# A minibinder for the Sesamum Gag-pol polyprotein

The target is the Gag-pol polyprotein from Sesamum.

Target sequence: MAEPISVAIPITPKVDFTDLPKKFSGQFFKRWQQRMKIWLTMKGLLTVIQVIRPEPTDTNPRTAEIEQWTEKDQIGRGAILSALSGTLFDVYCADSYTAKSLWDELA

Starting binder: SLEEAIKKVKKKVPDPKGVFKALMKLSDDFFDKAVAEGGEEAEEEVDEEEFEEYLIDFLKRILN

All structures and binding effects described here are computed; none comes from an experiment.

## Around the target's Lys30 and Arg31

The D32H variant, modelled with the target, seems no different as a binder. Asp32, in the binder's helix 2, forms a salt bridge with target Arg31, whereas histidine makes no lasting contact. The bridge looks dispensable, perhaps offset by new contacts from binder Ser27 to target Arg35 and binder Val46 to target Lys30. The starting design remains the current lead.

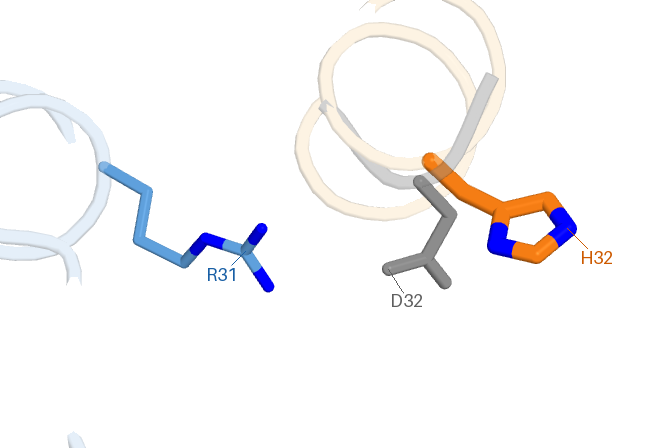
D32H beside target Arg31, with the old side chain gray, the new one orange and the target blue. Only one of the repeated predictions is pictured each time, with dashes for its possible hydrogen bonds; the text counts only contacts that most of the models share.

For E43Y/E44L, in helix 3, predicted binding goes down. Binder Glu43 pairs with target Arg31, and Glu44 hydrogen-bonds to the backbone of target Phe29 and Lys30. Tyrosine finds backbone partners but cannot form the salt bridge, while leucine keeps only a main-chain bond to Lys30. Either loss could be responsible.

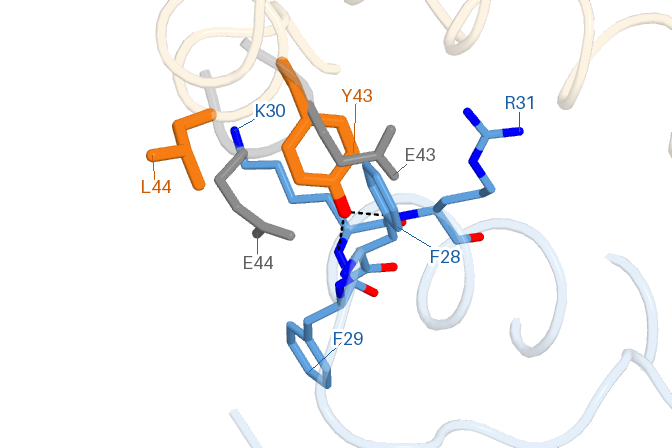
E43Y/E44L with target Phe28, Phe29, Lys30 and Arg31.

With F31W/E40W introduced, computed affinity falls. Binder Phe31 lies against target Lys30, Arg31 and Gln34, and the larger tryptophan loses Gln34. Trp40 gives up the glutamate's contacts with target Gln27 and Phe28. Binder Glu43 also lets go of Arg31, suggesting that the added bulk disturbs its neighbours.

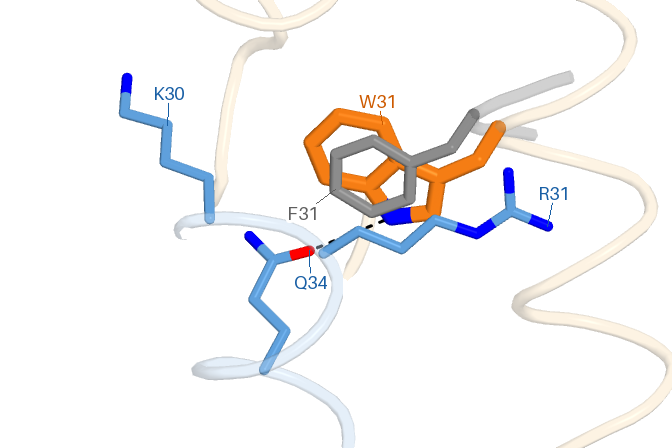
F31W with target Lys30, Arg31 and Gln34.

In silico, P16A/F31Y/E43Y should lower affinity sharply. Binder position 16 only grazes target Met42 as either residue. Tyr31 keeps target Arg31 but loses Lys30 and Gln34, and Tyr43 again forfeits the salt bridge. The damage probably lies in this patch, though neither tyrosine is tested alone.

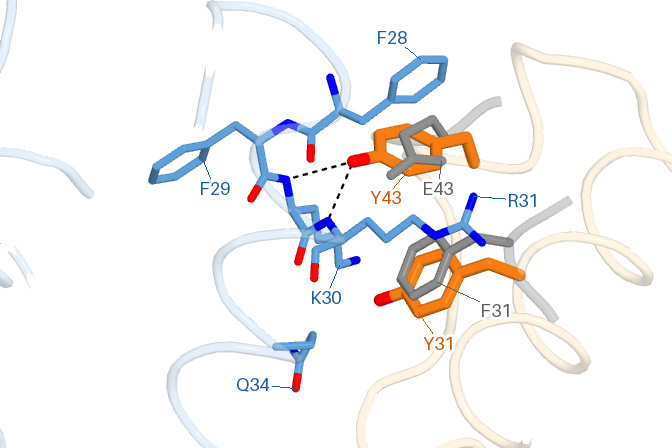
E43Y and F31Y with target Phe28 through Arg31 and Gln34.

Modelled in the complex, E44Q appears to bind about as well as the current lead. Glutamine loses the glutamate's bonds to the backbone of target Phe29 and Lys30, but the binder's own main chain still bonds to Lys30. The charge at binder position 44 therefore seems unnecessary.

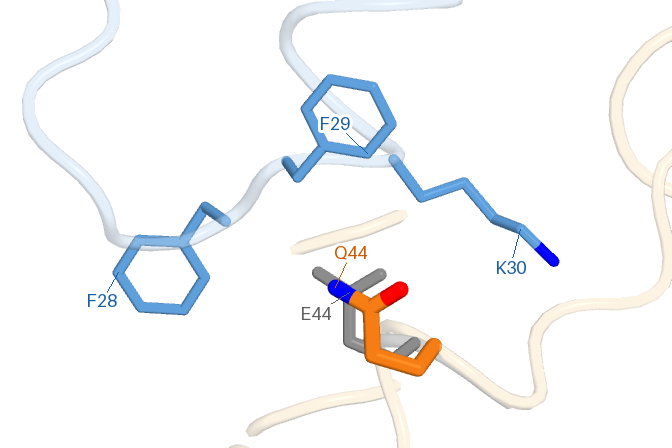
E44Q with target Phe28, Phe29 and Lys30.

The predicted direction for S27W/E48Y is steeply downward. The small Ser27, in binder helix 2, becomes a tryptophan lying across target Arg31, Gln34 and Arg35, while binder Leu23 loses target Ile38. In helix 4, Tyr48 still touches target Lys30 but lacks the glutamate's salt bridge. Crowding, the lost charge pair or both may be to blame.

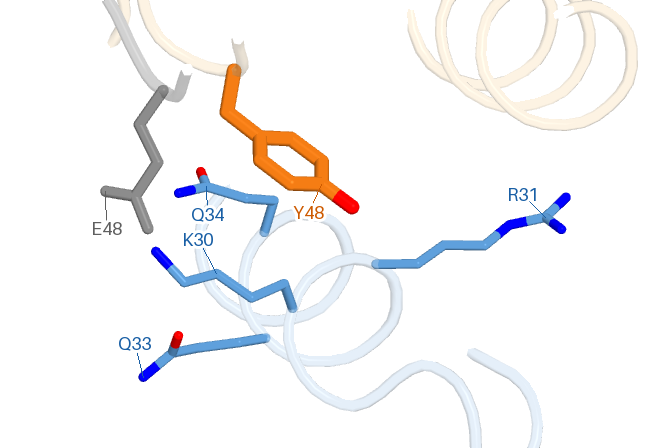
E48Y with target Lys30, Arg31, Gln33 and Gln34.

Once I6S/E44M/E48R is in place, predicted affinity drops far, and the binder cannot be placed reliably. There are no new contacts to read. Plausibly, serine is too small and polar to replace Ile6 against target Thr41 and Met42, and arginine is repelled by target Lys30, which Glu48 attracts. Met44 also removes hydrogen-bonding capacity.

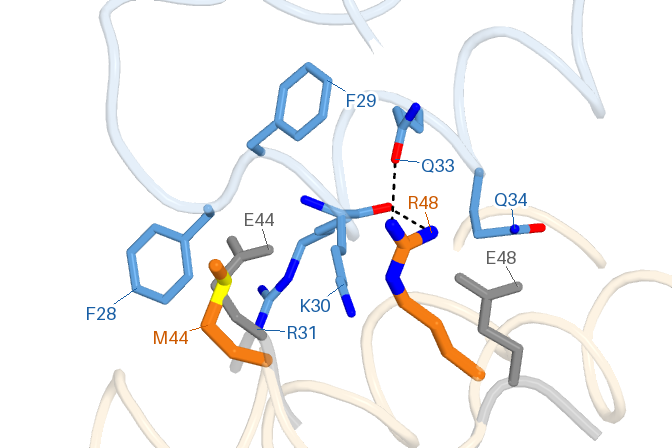
E48R and E44M with the target's Phe28 to Arg31 stretch, Gln33 and Gln34.

## Around the target's Ile38, Met42 and Asp19

By calculation, E3N should leave affinity essentially unchanged. Glu3, in binder helix 1, rests on target Thr41 and Leu46. Asparagine keeps both and adds a hydrogen bond to Thr41, which may simply replace one made with water. None of the substitutions so far is carried forward.

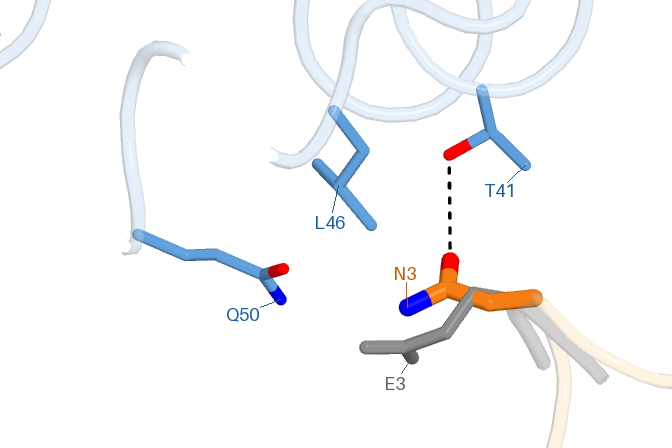
E3N with target Thr41, Leu46 and Gln50.

The modelled F20Y variant looks like a stronger binder. Phe20, in helix 2, sits against target Asp19, Ile38, Trp39 and Met42. Tyrosine preserves that packing, and its hydroxyl reaches the Asp19 backbone. This probably suits a hydrophobic site with a polar rim, although new salt bridges elsewhere, including binder Glu52 to target Lys37, may contribute. F20Y becomes the current lead.

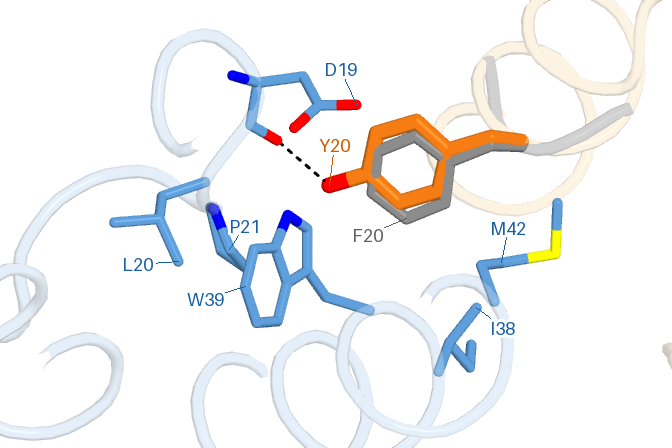
F20Y with target Asp19, Leu20, Pro21, Ile38, Trp39 and Met42.

For L2F/I6V, in helix 1, the computed trend is upward. Leu2 hardly reaches target Ile38, whereas phenylalanine settles on both Ile38 and Thr41. Ile6 touches only Thr41 in the current lead, and valine meets target Met42 as well. Better hydrophobic fit seems to outweigh a few contacts lost elsewhere, but the credit cannot be divided. Both substitutions are carried forward.

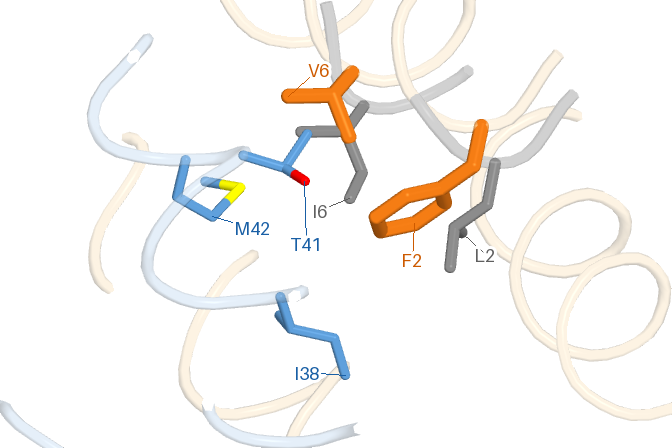
L2F/I6V with target Ile38, Thr41 and Met42.

With K17D introduced, predicted affinity holds steady. Lys17, in binder helix 2, has no regular partner, and aspartate puts a negative charge near target Asp19. The expected repulsion does not register, perhaps because water screens it. Lys17 stays.

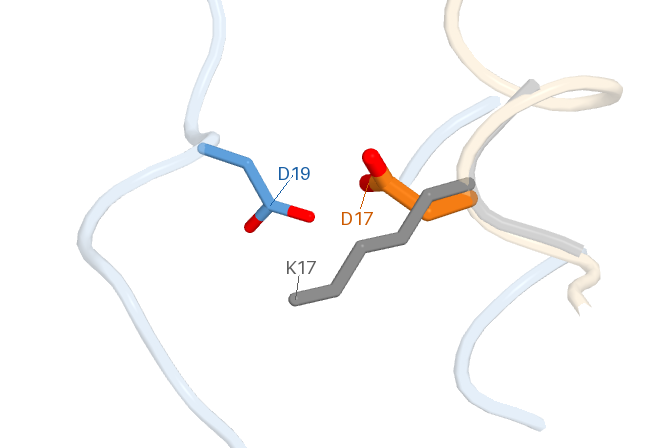
K17D near target Asp19.

## Across the binding face and its margins

In silico, E3V/K10L/E43F should weaken binding. Val3 only brushes target Leu46, on which Glu3 rests, and Leu10 loses the lysine's hydrogen bond to the target Met42 backbone. Phe43 keeps target Phe28 but abandons Arg31, while binder residues 44 and 46 lose their main-chain bonds to target Lys30. Polar anchors seem to be traded for little new packing.

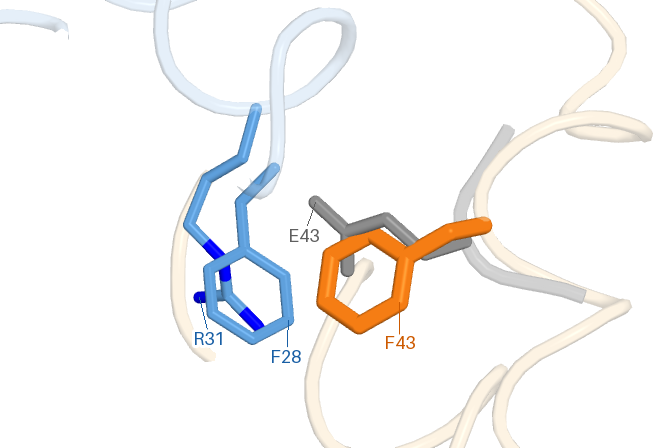
E43F with target Phe28 and Arg31.

In the model, S27D/E40D/F51M is a weaker binder. Asp27 presses a charge against the hydrophobic target Ile38, which serine only skims, and the shorter Asp40 no longer reaches target Phe28. Met51, in helix 4, keeps the phenylalanine's contact with target Gln34, so the aspartates are the likelier causes.

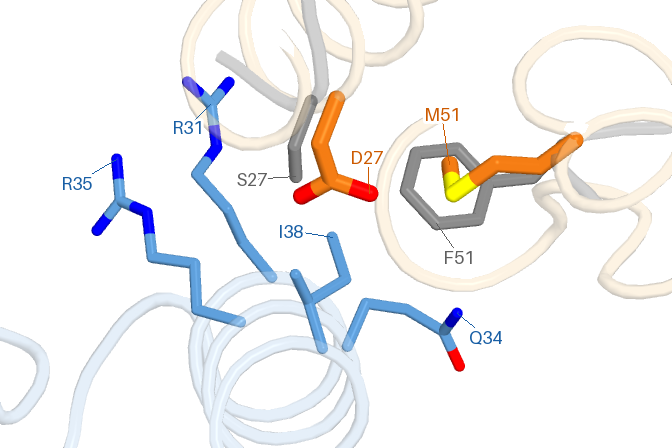
S27D and F51M with target Arg31, Gln34, Arg35 and Ile38.

Predicted binding for S27P heads sharply down, with no trustworthy placement on the target. Binder Ser27 makes only glancing contact with target Arg35 and Ile38, so there is little direct interaction to lose. More likely, proline, lacking a backbone NH, distorts helix 2, which carries much of the interface.

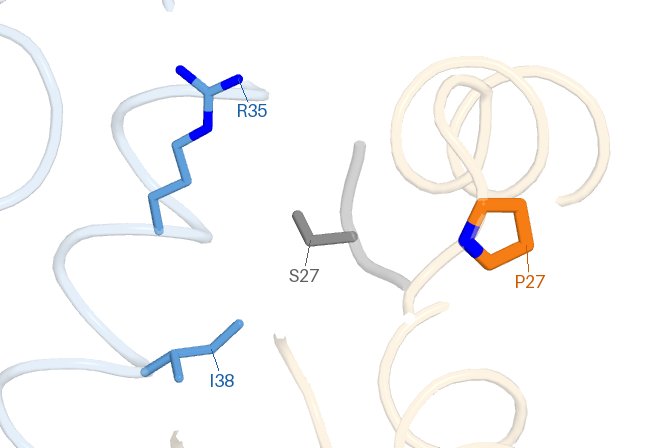
S27P laid onto the earlier design's pose, with target Arg35 and Ile38.

With E4R/P16H/F51V in place, computed affinity rises. Binder position 4 has no stable target contact before or after, His16 grazes target Met42 as proline does, and Val51 meets target Gln34 as phenylalanine does. The contacts do not explain the gain, and no substitution is isolated. All three pass into the current lead.

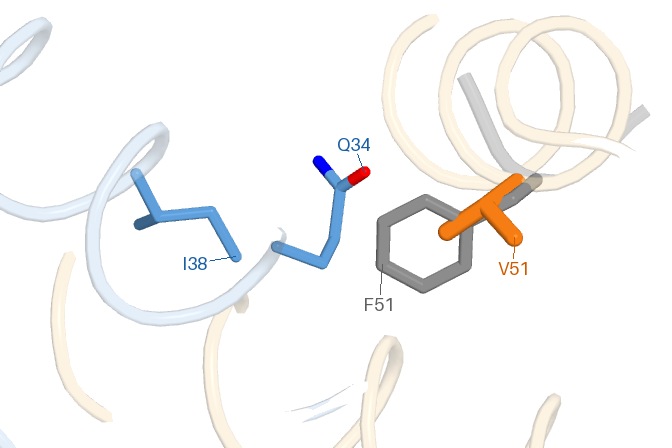
F51V with target Gln34 and Ile38.

By calculation, K8A/E37A should not alter affinity appreciably. Binder Lys8 in helix 1 and Glu37 in helix 2 make no persistent contact with the target, and neither do the alanines, consistent with positions outside the interface. The current lead stands.

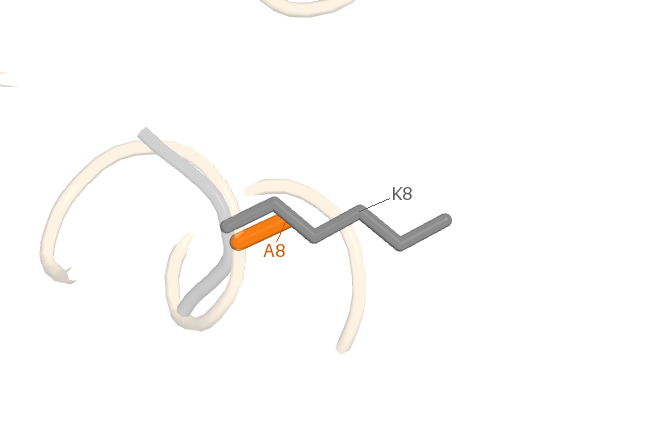
K8A, with no target residue close enough to draw.

The K11A/F30V variant seems an equivalent binder when modelled. Binder positions 11 and 30, in helices 1 and 2, do not engage the target with either the old or the new side chains, which probably explains the tolerance. Neither substitution is kept.

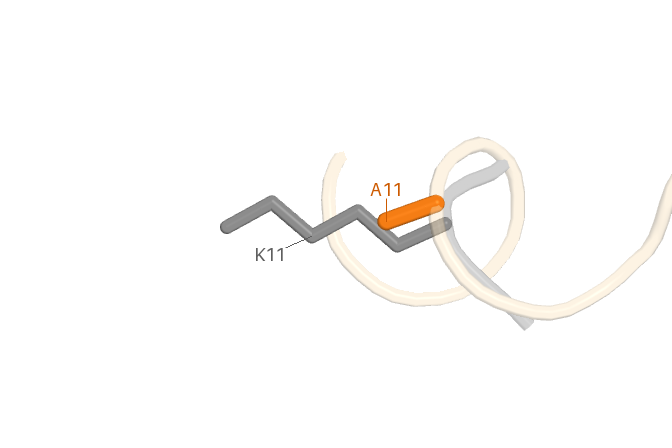
K11A, with no target residue in drawing range.

For Y20N/E40V/V46E, predicted binding moves far downward, and no dependable complex emerges. Binder Glu40 only just reaches target Phe28 in the current lead, and the loop residue Val46 bonds to target Lys30 through its main chain. Losing the Tyr20 ring from target Ile38, Trp39 and Met42 is the most plausible cause, though the other substitutions may share the blame.

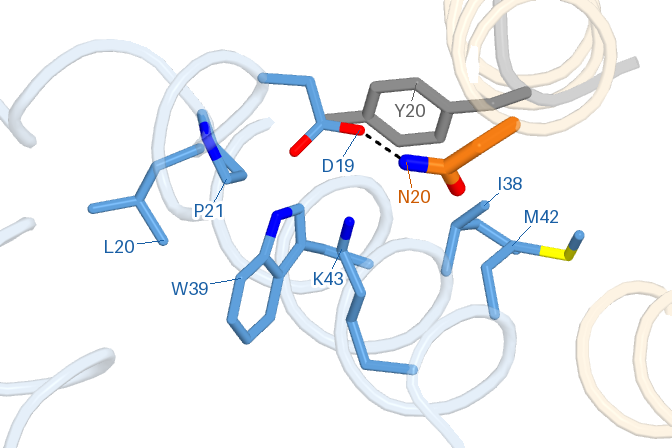
Y20N with nearby target residues, including Asp19, Ile38, Trp39 and Met42.

## The whole interface

The best design carries L2F/E4R/I6V/P16H/F20Y/F51V. It is predicted to bind far better than the starting design, with a confidently modelled interface.

Final binder: SFERAVKKVKKKVPDHKGVYKALMKLSDDFFDKAVAEGGEEAEEEVDEEEVEEYLIDFLKRILN

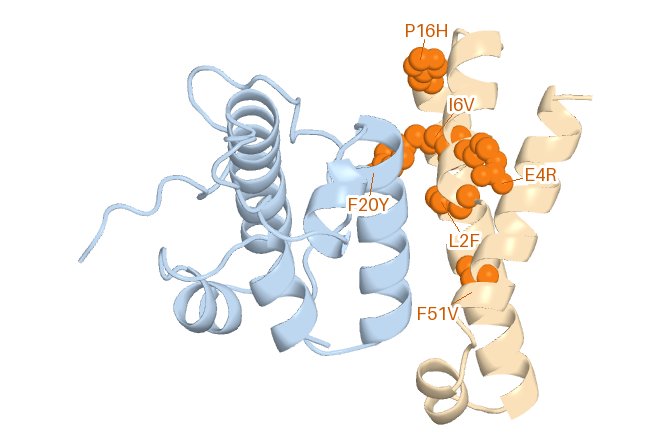
The final complex, with the target pale blue, the binder pale orange and the substituted side chains as orange spheres.

The predictions favor hydrophobic cover over the target's Ile38, Trp39, Thr41 and Met42. Binder Tyr20 is the best-supported choice, combining an aromatic ring with a hydrogen bond to the target Asp19 backbone. Binder Phe2, Val6, Leu23 and Met24 extend the packing, and Lys10 bonds to the target Met42 backbone.

Against the target's basic residues, they favor acidic side chains, particularly binder Glu43 for Arg31 and Glu48, which starts on Lys30 and ends paired with Lys37. Both are supported only by combined substitutions, and the acids at binder positions 3, 32 and 44 are individually replaceable. Phenylalanine appears to suit binder position 31, a small serine position 27, and valine is enough at 51.

They disfavor proline at binder position 27. Less certainly, they argue against tryptophan or aspartate there, larger rings at 31, aromatics at 43, loss of the acid at 48, and small polar residues at 6 or 20.